Interviewer: The target is a gene transfer agent family protein from Hyphomicrobiales, with this sequence: MSSSGEISFAWGDGEHAFRLAIGGLRELQDKCNAGPGQIYTRLGDGTWRVDDIRETLRIGLIGGGMKPTDAHVLVTRYVDGRPLAENISPAMAVLGAALIGVPDDKVGETEAGMTQTEADASSSRPITPAAP

The starting design is a 65-residue minibinder: DVDEYIYLLDTLHRYYKRVRDSGSPQNRELVIKFLKIFIKKGEDSDDKRLRKIIKKAKKELKKID

Where do the two meet?

Designer: Nothing here is measured; the structures and outcomes are all computed predictions. Two binder helices lie against a mostly helical face of the target. On the first, Y7, L8 and T11 gather around target Y40 and T41, Y5 touches target I100, and Y15 and R18 reach target G44. On the second, N27, L30 and V31 surround target S89, K33 meets a target strand at S8, F34 covers target A93, G96 and A97, and F38 rests on target I100.

Interviewer: The first step is T to V at position 11 of the binder. Would that disrupt binding?

Designer: No, predicted binding looks undisturbed. Threonine and valine have similar shapes, and both sit against target Y40, so the hydroxyl seems dispensable. With nothing gained, the starting design remains the incumbent, the best so far and the basis for the next mutation.

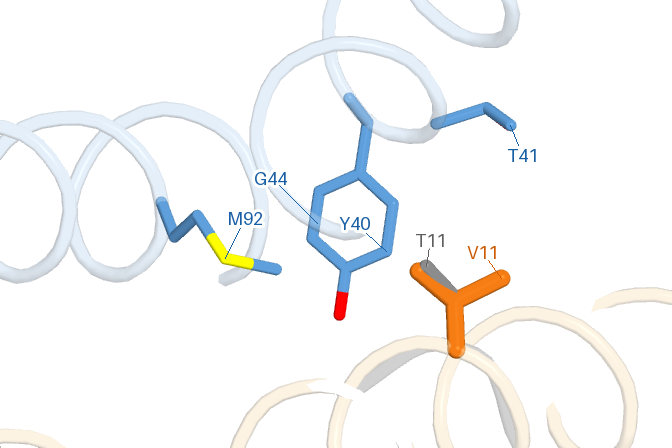
T to V at position 11, with the old side chain in gray, the new one in orange, and target Y40, T41, G44 and M92 in blue. Dashes in these pictures mark polar contacts in a single prediction; only those that persist from model to model count as bonds in the text.

Interviewer: In what direction, if any, would F to Y at position 34 move binding?

Designer: Sharply downward, by prediction. Binder F34 lies on target A93, G96 and A97, whereas the variant cannot be placed with confidence. I infer that this nonpolar patch offers an added hydroxyl little in return for the water it must shed. F34 stays.

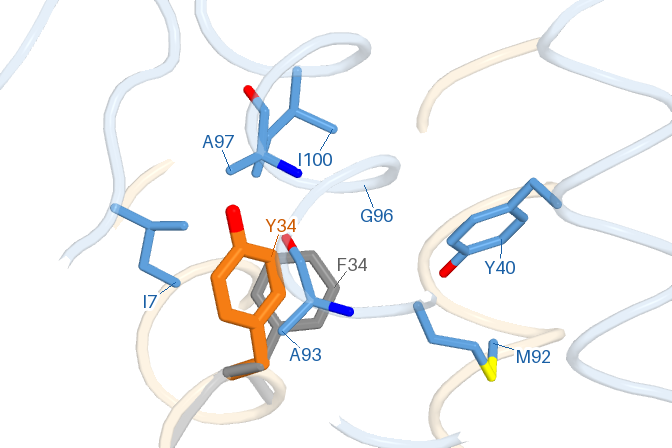
F to Y at position 34, laid onto the earlier design's pose, with target residues including A93, G96 and A97.

Interviewer: Tell me what Y to H at position 7 does to affinity.

Designer: It raises the predicted affinity. On the first helix, tyrosine both hydrogen bonds to target T41 and presses against it, while histidine keeps just the hydrogen bond. The smaller polar ring may meet threonine more comfortably, though the contacts alone do not explain the gain. H7 is carried forward.

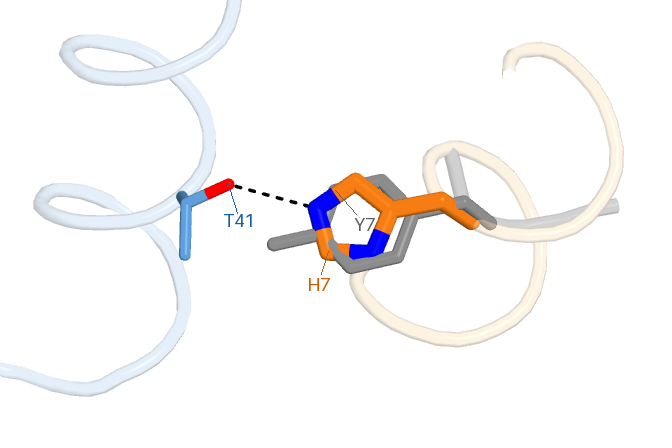
Y to H at position 7, beside target T41.

Interviewer: Assuming F to Y at position 34 were built on this new incumbent, would it bind better?

Designer: Probably not; it is predicted to fall far short again. Tyrosine keeps target A93 and reaches I7, but leaves G96 and A97. The incumbent's hydrogen bond from binder K41 to the backbone of target G101 also disappears. The hydroxyl may be steering the ring off its nonpolar seat, and the mutation is dropped.

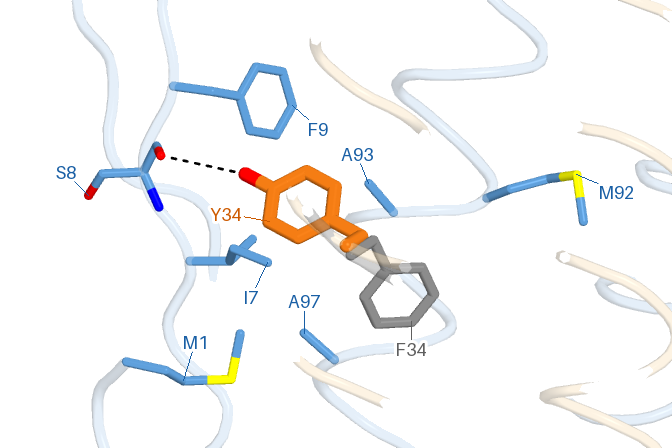
F to Y at position 34, with target residues including I7, F9, A93 and A97.

Interviewer: In short, what is the expected effect of Y to V at position 15?

Designer: It is expected to diminish binding. Binder Y15 spans target G44, I88, S89 and M92 and hydrogen bonds to S89. Valine retains only G44 and M92, and binder K41 loses its bond to target G101. A short side chain apparently cannot bridge these target helices as fully, so Y15 stays.

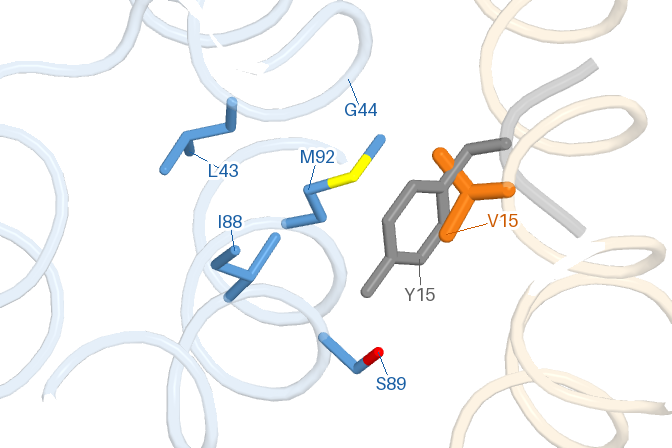
Y to V at position 15, among target L43, G44, I88, S89 and M92.

Interviewer: Would V to M at position 31 disrupt binding?

Designer: No, it is predicted to enhance binding. In the incumbent, this valine on the second helix only grazes target S89, while methionine settles against it. The longer, flexible side chain plausibly closes a gap that valine cannot. The incumbent now carries H7 and M31.

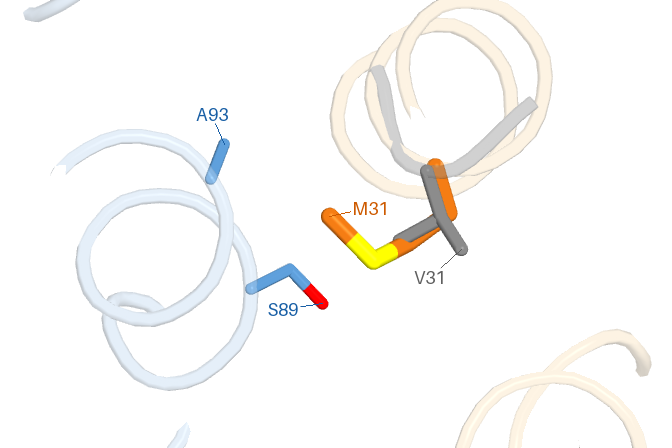
V to M at position 31, beside target S89 and A93.

Interviewer: Which way, if any, would V to I at position 2 move binding?

Designer: Neither way; predicted binding stays about where it is. This position is at the start of the first helix, and neither residue makes lasting contact with the target, so the extra carbon presumably has nothing to engage. V2 stays.

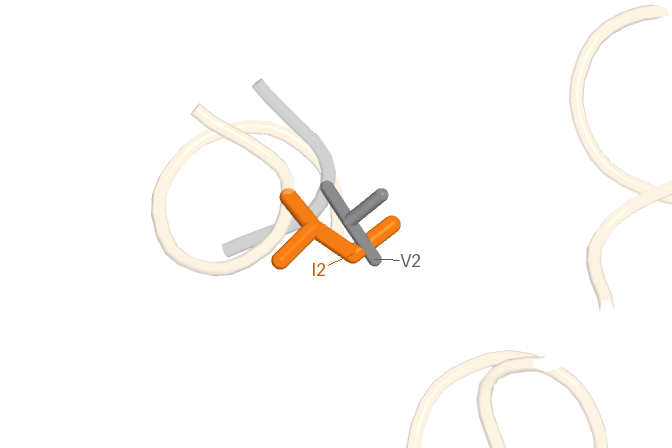
V to I at position 2, with no target residue near enough to be drawn.

Interviewer: Tell me what Y to S at position 15 does to affinity.

Designer: It lowers the computed affinity. Serine touches only target M92, giving up G44, I88 and S89, hydrogen bond included. It has a hydroxyl, as tyrosine does, but the ring seems necessary to carry that group to its partner and cover the surface along the way. Y15 is kept.

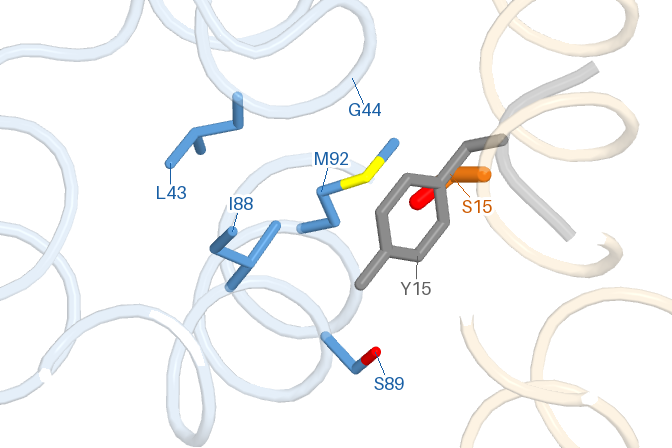
Y to S at position 15, among target L43, G44, I88, S89 and M92.

Interviewer: If a variant with F to Y at position 38 were built, would it beat the incumbent?

Designer: Probably not; its predicted binding falls short. Either ring rests on target I100. Elsewhere, binder F34 gains contact with target I7, but binder K33 loses its hydrogen bond to the target S8 backbone and binder K41 comes off I100. Accommodating the hydroxyl may unsettle neighbors along the second helix. F38 stays.

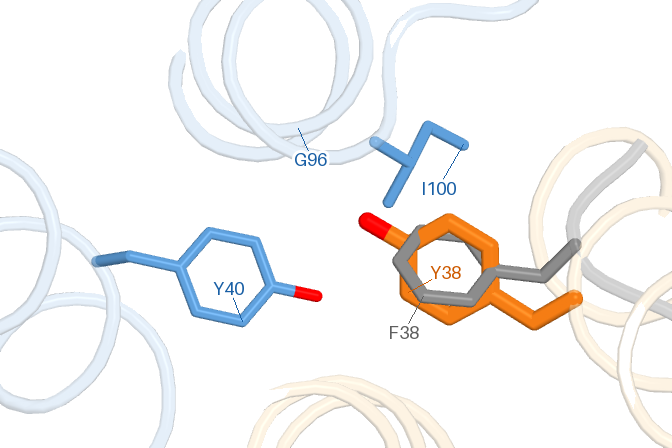
F to Y at position 38, with target Y40, G96 and I100.

Interviewer: Briefly, what should I expect from R to M at position 18?

Designer: Binding is expected to weaken. From the first helix, R18 donates a hydrogen bond to the backbone of target G44. Methionine is also long, but its side chain has no donor and merely brushes G44. The missing bond is the likely cost, and R18 is retained.

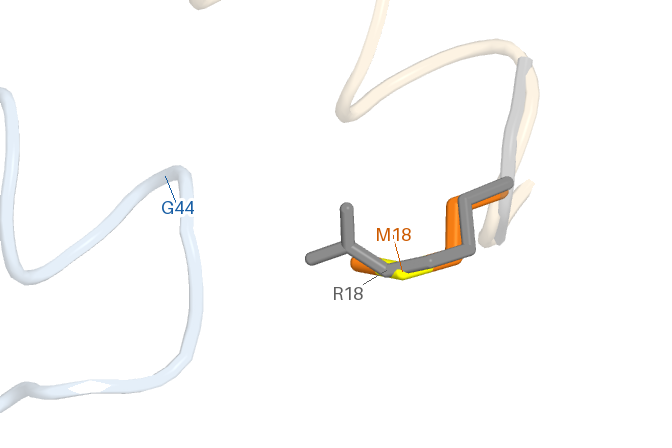
R to M at position 18 near target G44, with the old binder laid onto the new pose.

Interviewer: Would L to V at position 30 disrupt binding?

Designer: Yes, predicted binding is badly disrupted. Leucine touches target F9, P90 and A93, linking a strand and a helix, while valine reaches only F9. Binder N27 and K41 lose hydrogen bonds to the target backbone, and binder F34 trades target A97 for Y40 and M92. A new salt bridge from binder K33 to target E15 does not compensate. Valine looks too short for this spot, so L30 stays.

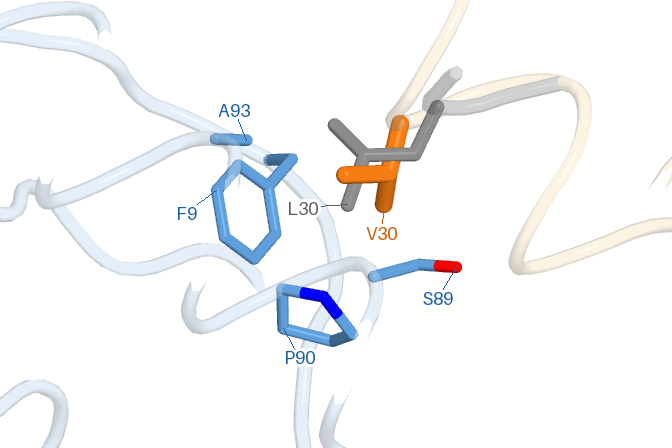
L to V at position 30, among target F9, S89, P90 and A93.

Interviewer: In what direction, if any, would F to M at position 38 move binding?

Designer: Downward, in the prediction. Methionine fails to hold the ring's contact with target I100, and the binder shifts. Its L8 and L9 move onto I100 and its E29 onto target F9, while its N27 leaves target E86 and S89 and its L30 leaves target A93. A rigid ring may fix the alignment better than a flexible chain. The incumbent stands.

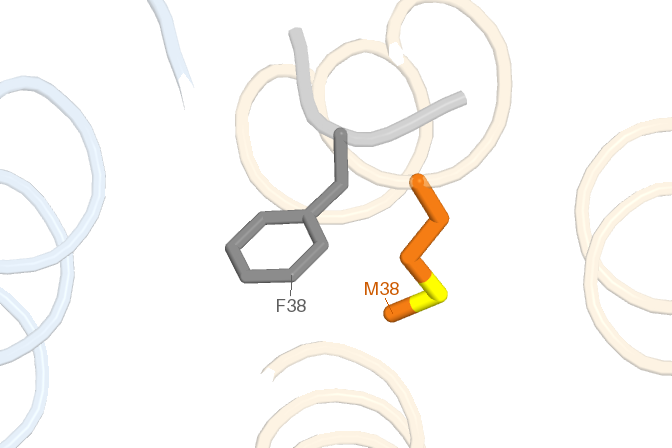
F to M at position 38, with the old binder laid onto the new pose and no target residue close enough to be drawn.

Interviewer: Tell me what L to K at position 30 does to affinity.

Designer: It lowers the modelled affinity greatly. The variant has no reliable placement, so I cannot describe its contacts. Leucine's partners, target F9, P90 and A93, are all nonpolar, and burying a charge among them is probably costly. L30 remains.

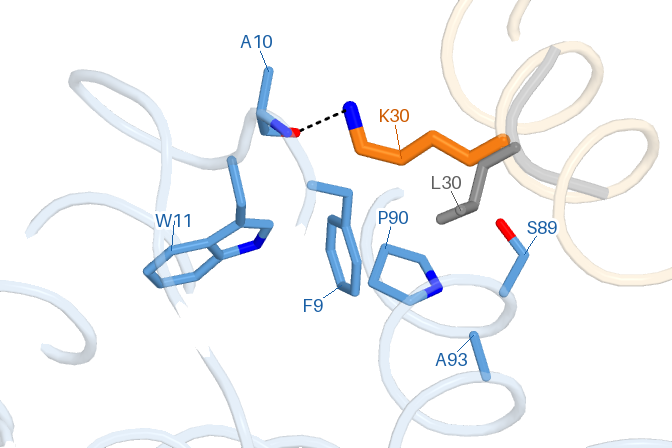
L to K at position 30, with target residues including F9, P90 and A93.

Interviewer: Assuming the variant with Y to W at position 5 were built, would it beat the incumbent?

Designer: Probably not; it is predicted to bind less well. Both rings reach from the first helix to target I100, so the contacts do not explain the drop. The larger ring finds no new partner, and Y5 stays.

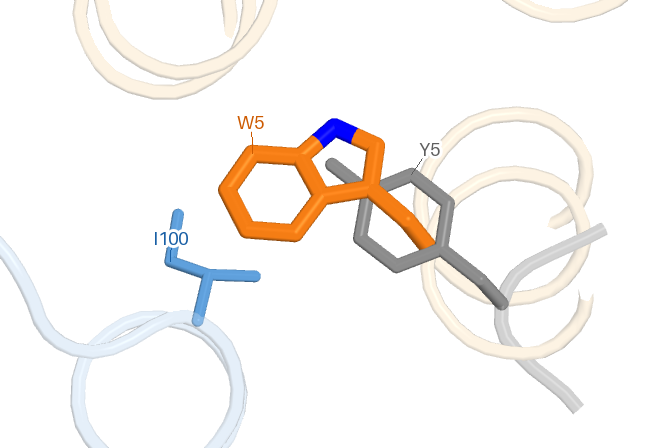
Y to W at position 5, beside target I100.

Interviewer: What is the expected effect of F to K at position 34?

Designer: It is expected to diminish binding severely. Phenylalanine covers target A93, G96 and A97, but with lysine no dependable arrangement emerges. Alanine and glycine cannot offset a charge, so this fits the tyrosine results in suggesting that the patch rejects polar groups. The mutation is discarded.

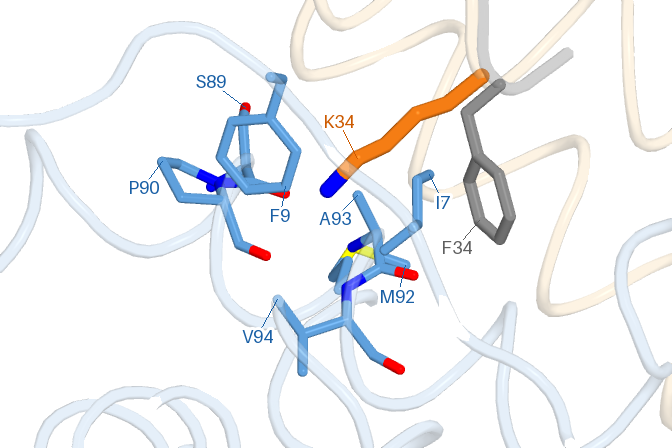
F to K at position 34, laid onto the earlier design's pose, with target residues including I7, F9, M92 and A93.

Interviewer: Would F to L at position 34 disrupt binding?

Designer: No, it enhances predicted binding. Leucine keeps target A93 and gives up G96 and A97, but binder M31 now reaches A93 too, and binder K33 settles against target I7. My inference is that a smaller side chain, still nonpolar, lets its neighbors fit more closely. L34 joins H7 and M31 in the incumbent.

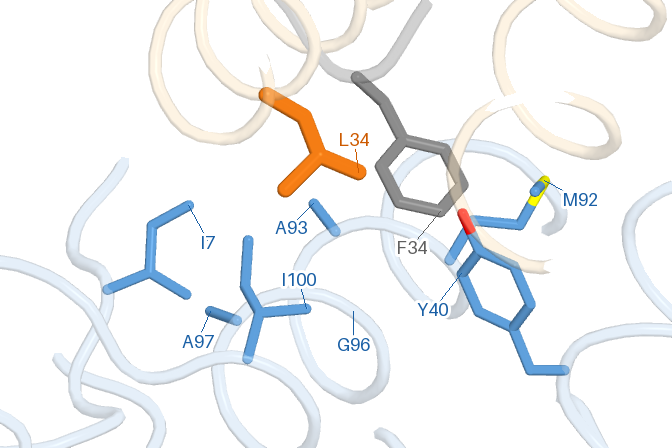
F to L at position 34, with target residues including I7, A93, G96 and A97.

Interviewer: Which way, if any, would F to P at position 38 move binding?

Designer: Steeply downward, as modelled. Contact between this position and target I100 is lost, and the binder shifts. Its L8 and L9 take up I100, its L30 slides from target A93 to S89, and its N27 lets go of target E86 and S89. Proline also lacks the backbone hydrogen that a helix uses for bonding, which may be why it costs more than methionine. F38 stays.

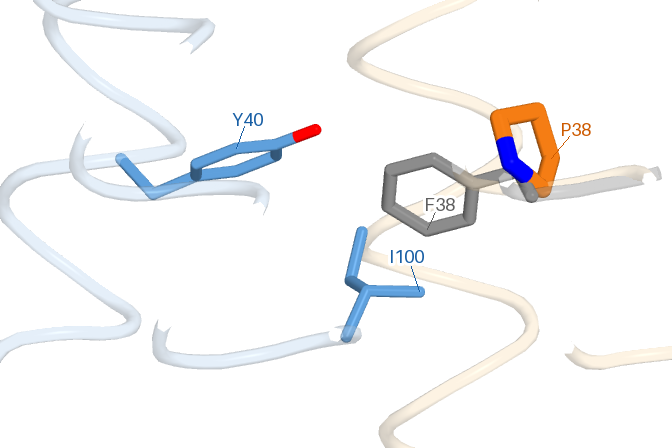
F to P at position 38, with target Y40 and I100.

Interviewer: Tell me what L to F at position 30 does to affinity.

Designer: It lowers the predicted affinity by a wide margin. The ring keeps target F9 and P90 but exchanges A93 for S89. Binder M31 also loses A93, and binder N27 and K41 lose their hydrogen bonds to the target backbone. New contacts from binder L34 to target G96 and binder I37 to target I7 do not rescue it. Together with valine and lysine, this suggests that both shape and nonpolar character matter here. L30 is kept.

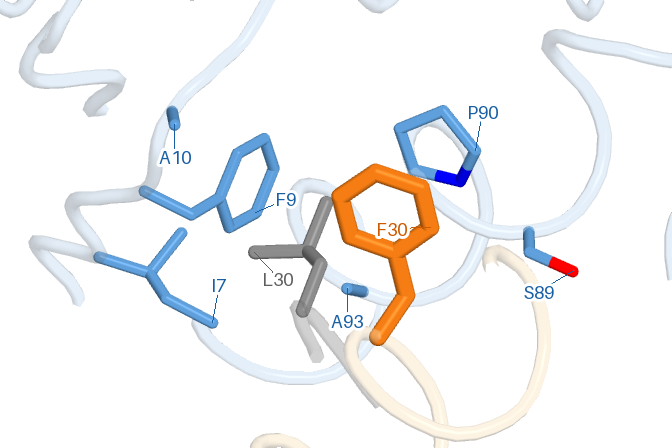
L to F at position 30, with target residues including F9, S89, P90 and A93.

Interviewer: Which design comes out best overall?

Designer: The one combining Y to H at position 7, V to M at position 31 and F to L at position 34. It is predicted to bind far better than the start, and its interface is modelled with confidence. Its sequence is: DVDEYIHLLDTLHRYYKRVRDSGSPQNRELMIKLLKIFIKKGEDSDDKRLRKIIKKAKKELKKID

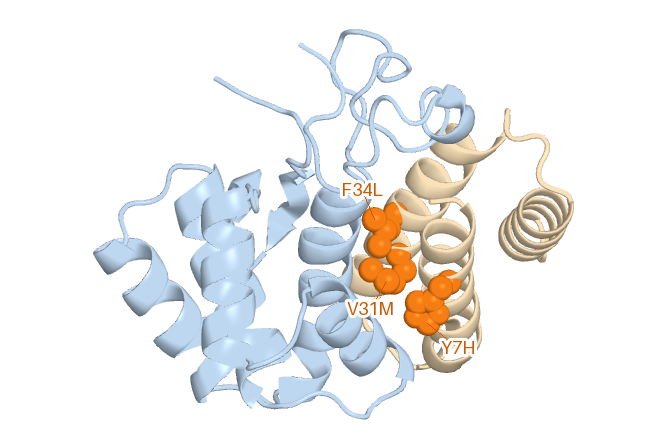
The whole final complex, with the target in pale blue, the binder in pale orange, and the changed side chains H7, M31 and L34 as orange spheres.

Interviewer: What does this target want from a binder?

Designer: The predictions favor a closely fitted nonpolar face on the binder's second helix. That means leucine at 30 against target F9, P90 and A93, methionine at 31 reaching target S89 and A93, leucine at 34 over A93, and phenylalanine at 38 on target I100.

On the first helix, they favor side chains that place hydrogen bonds well: histidine at 7 for target T41, tyrosine at 15 for target S89 and the surface around it, and arginine at 18 for the target G44 backbone. Binder L8 lies on target Y40 and L99, and binder N27, K33 and K41 bond to the target backbone, though no mutation tests these directly. Positions 2 and 11 each tolerate a conservative change without benefit.

The predictions argue against polar or charged groups at 34, a shorter, bulkier or charged residue at 30, small residues at 15, and removing the donor at 18. They also disfavor tryptophan at 5, and tyrosine, methionine or especially proline at 38. Fit appears to matter more than bulk, so judge each side chain by its neighbors' contacts as well as its own.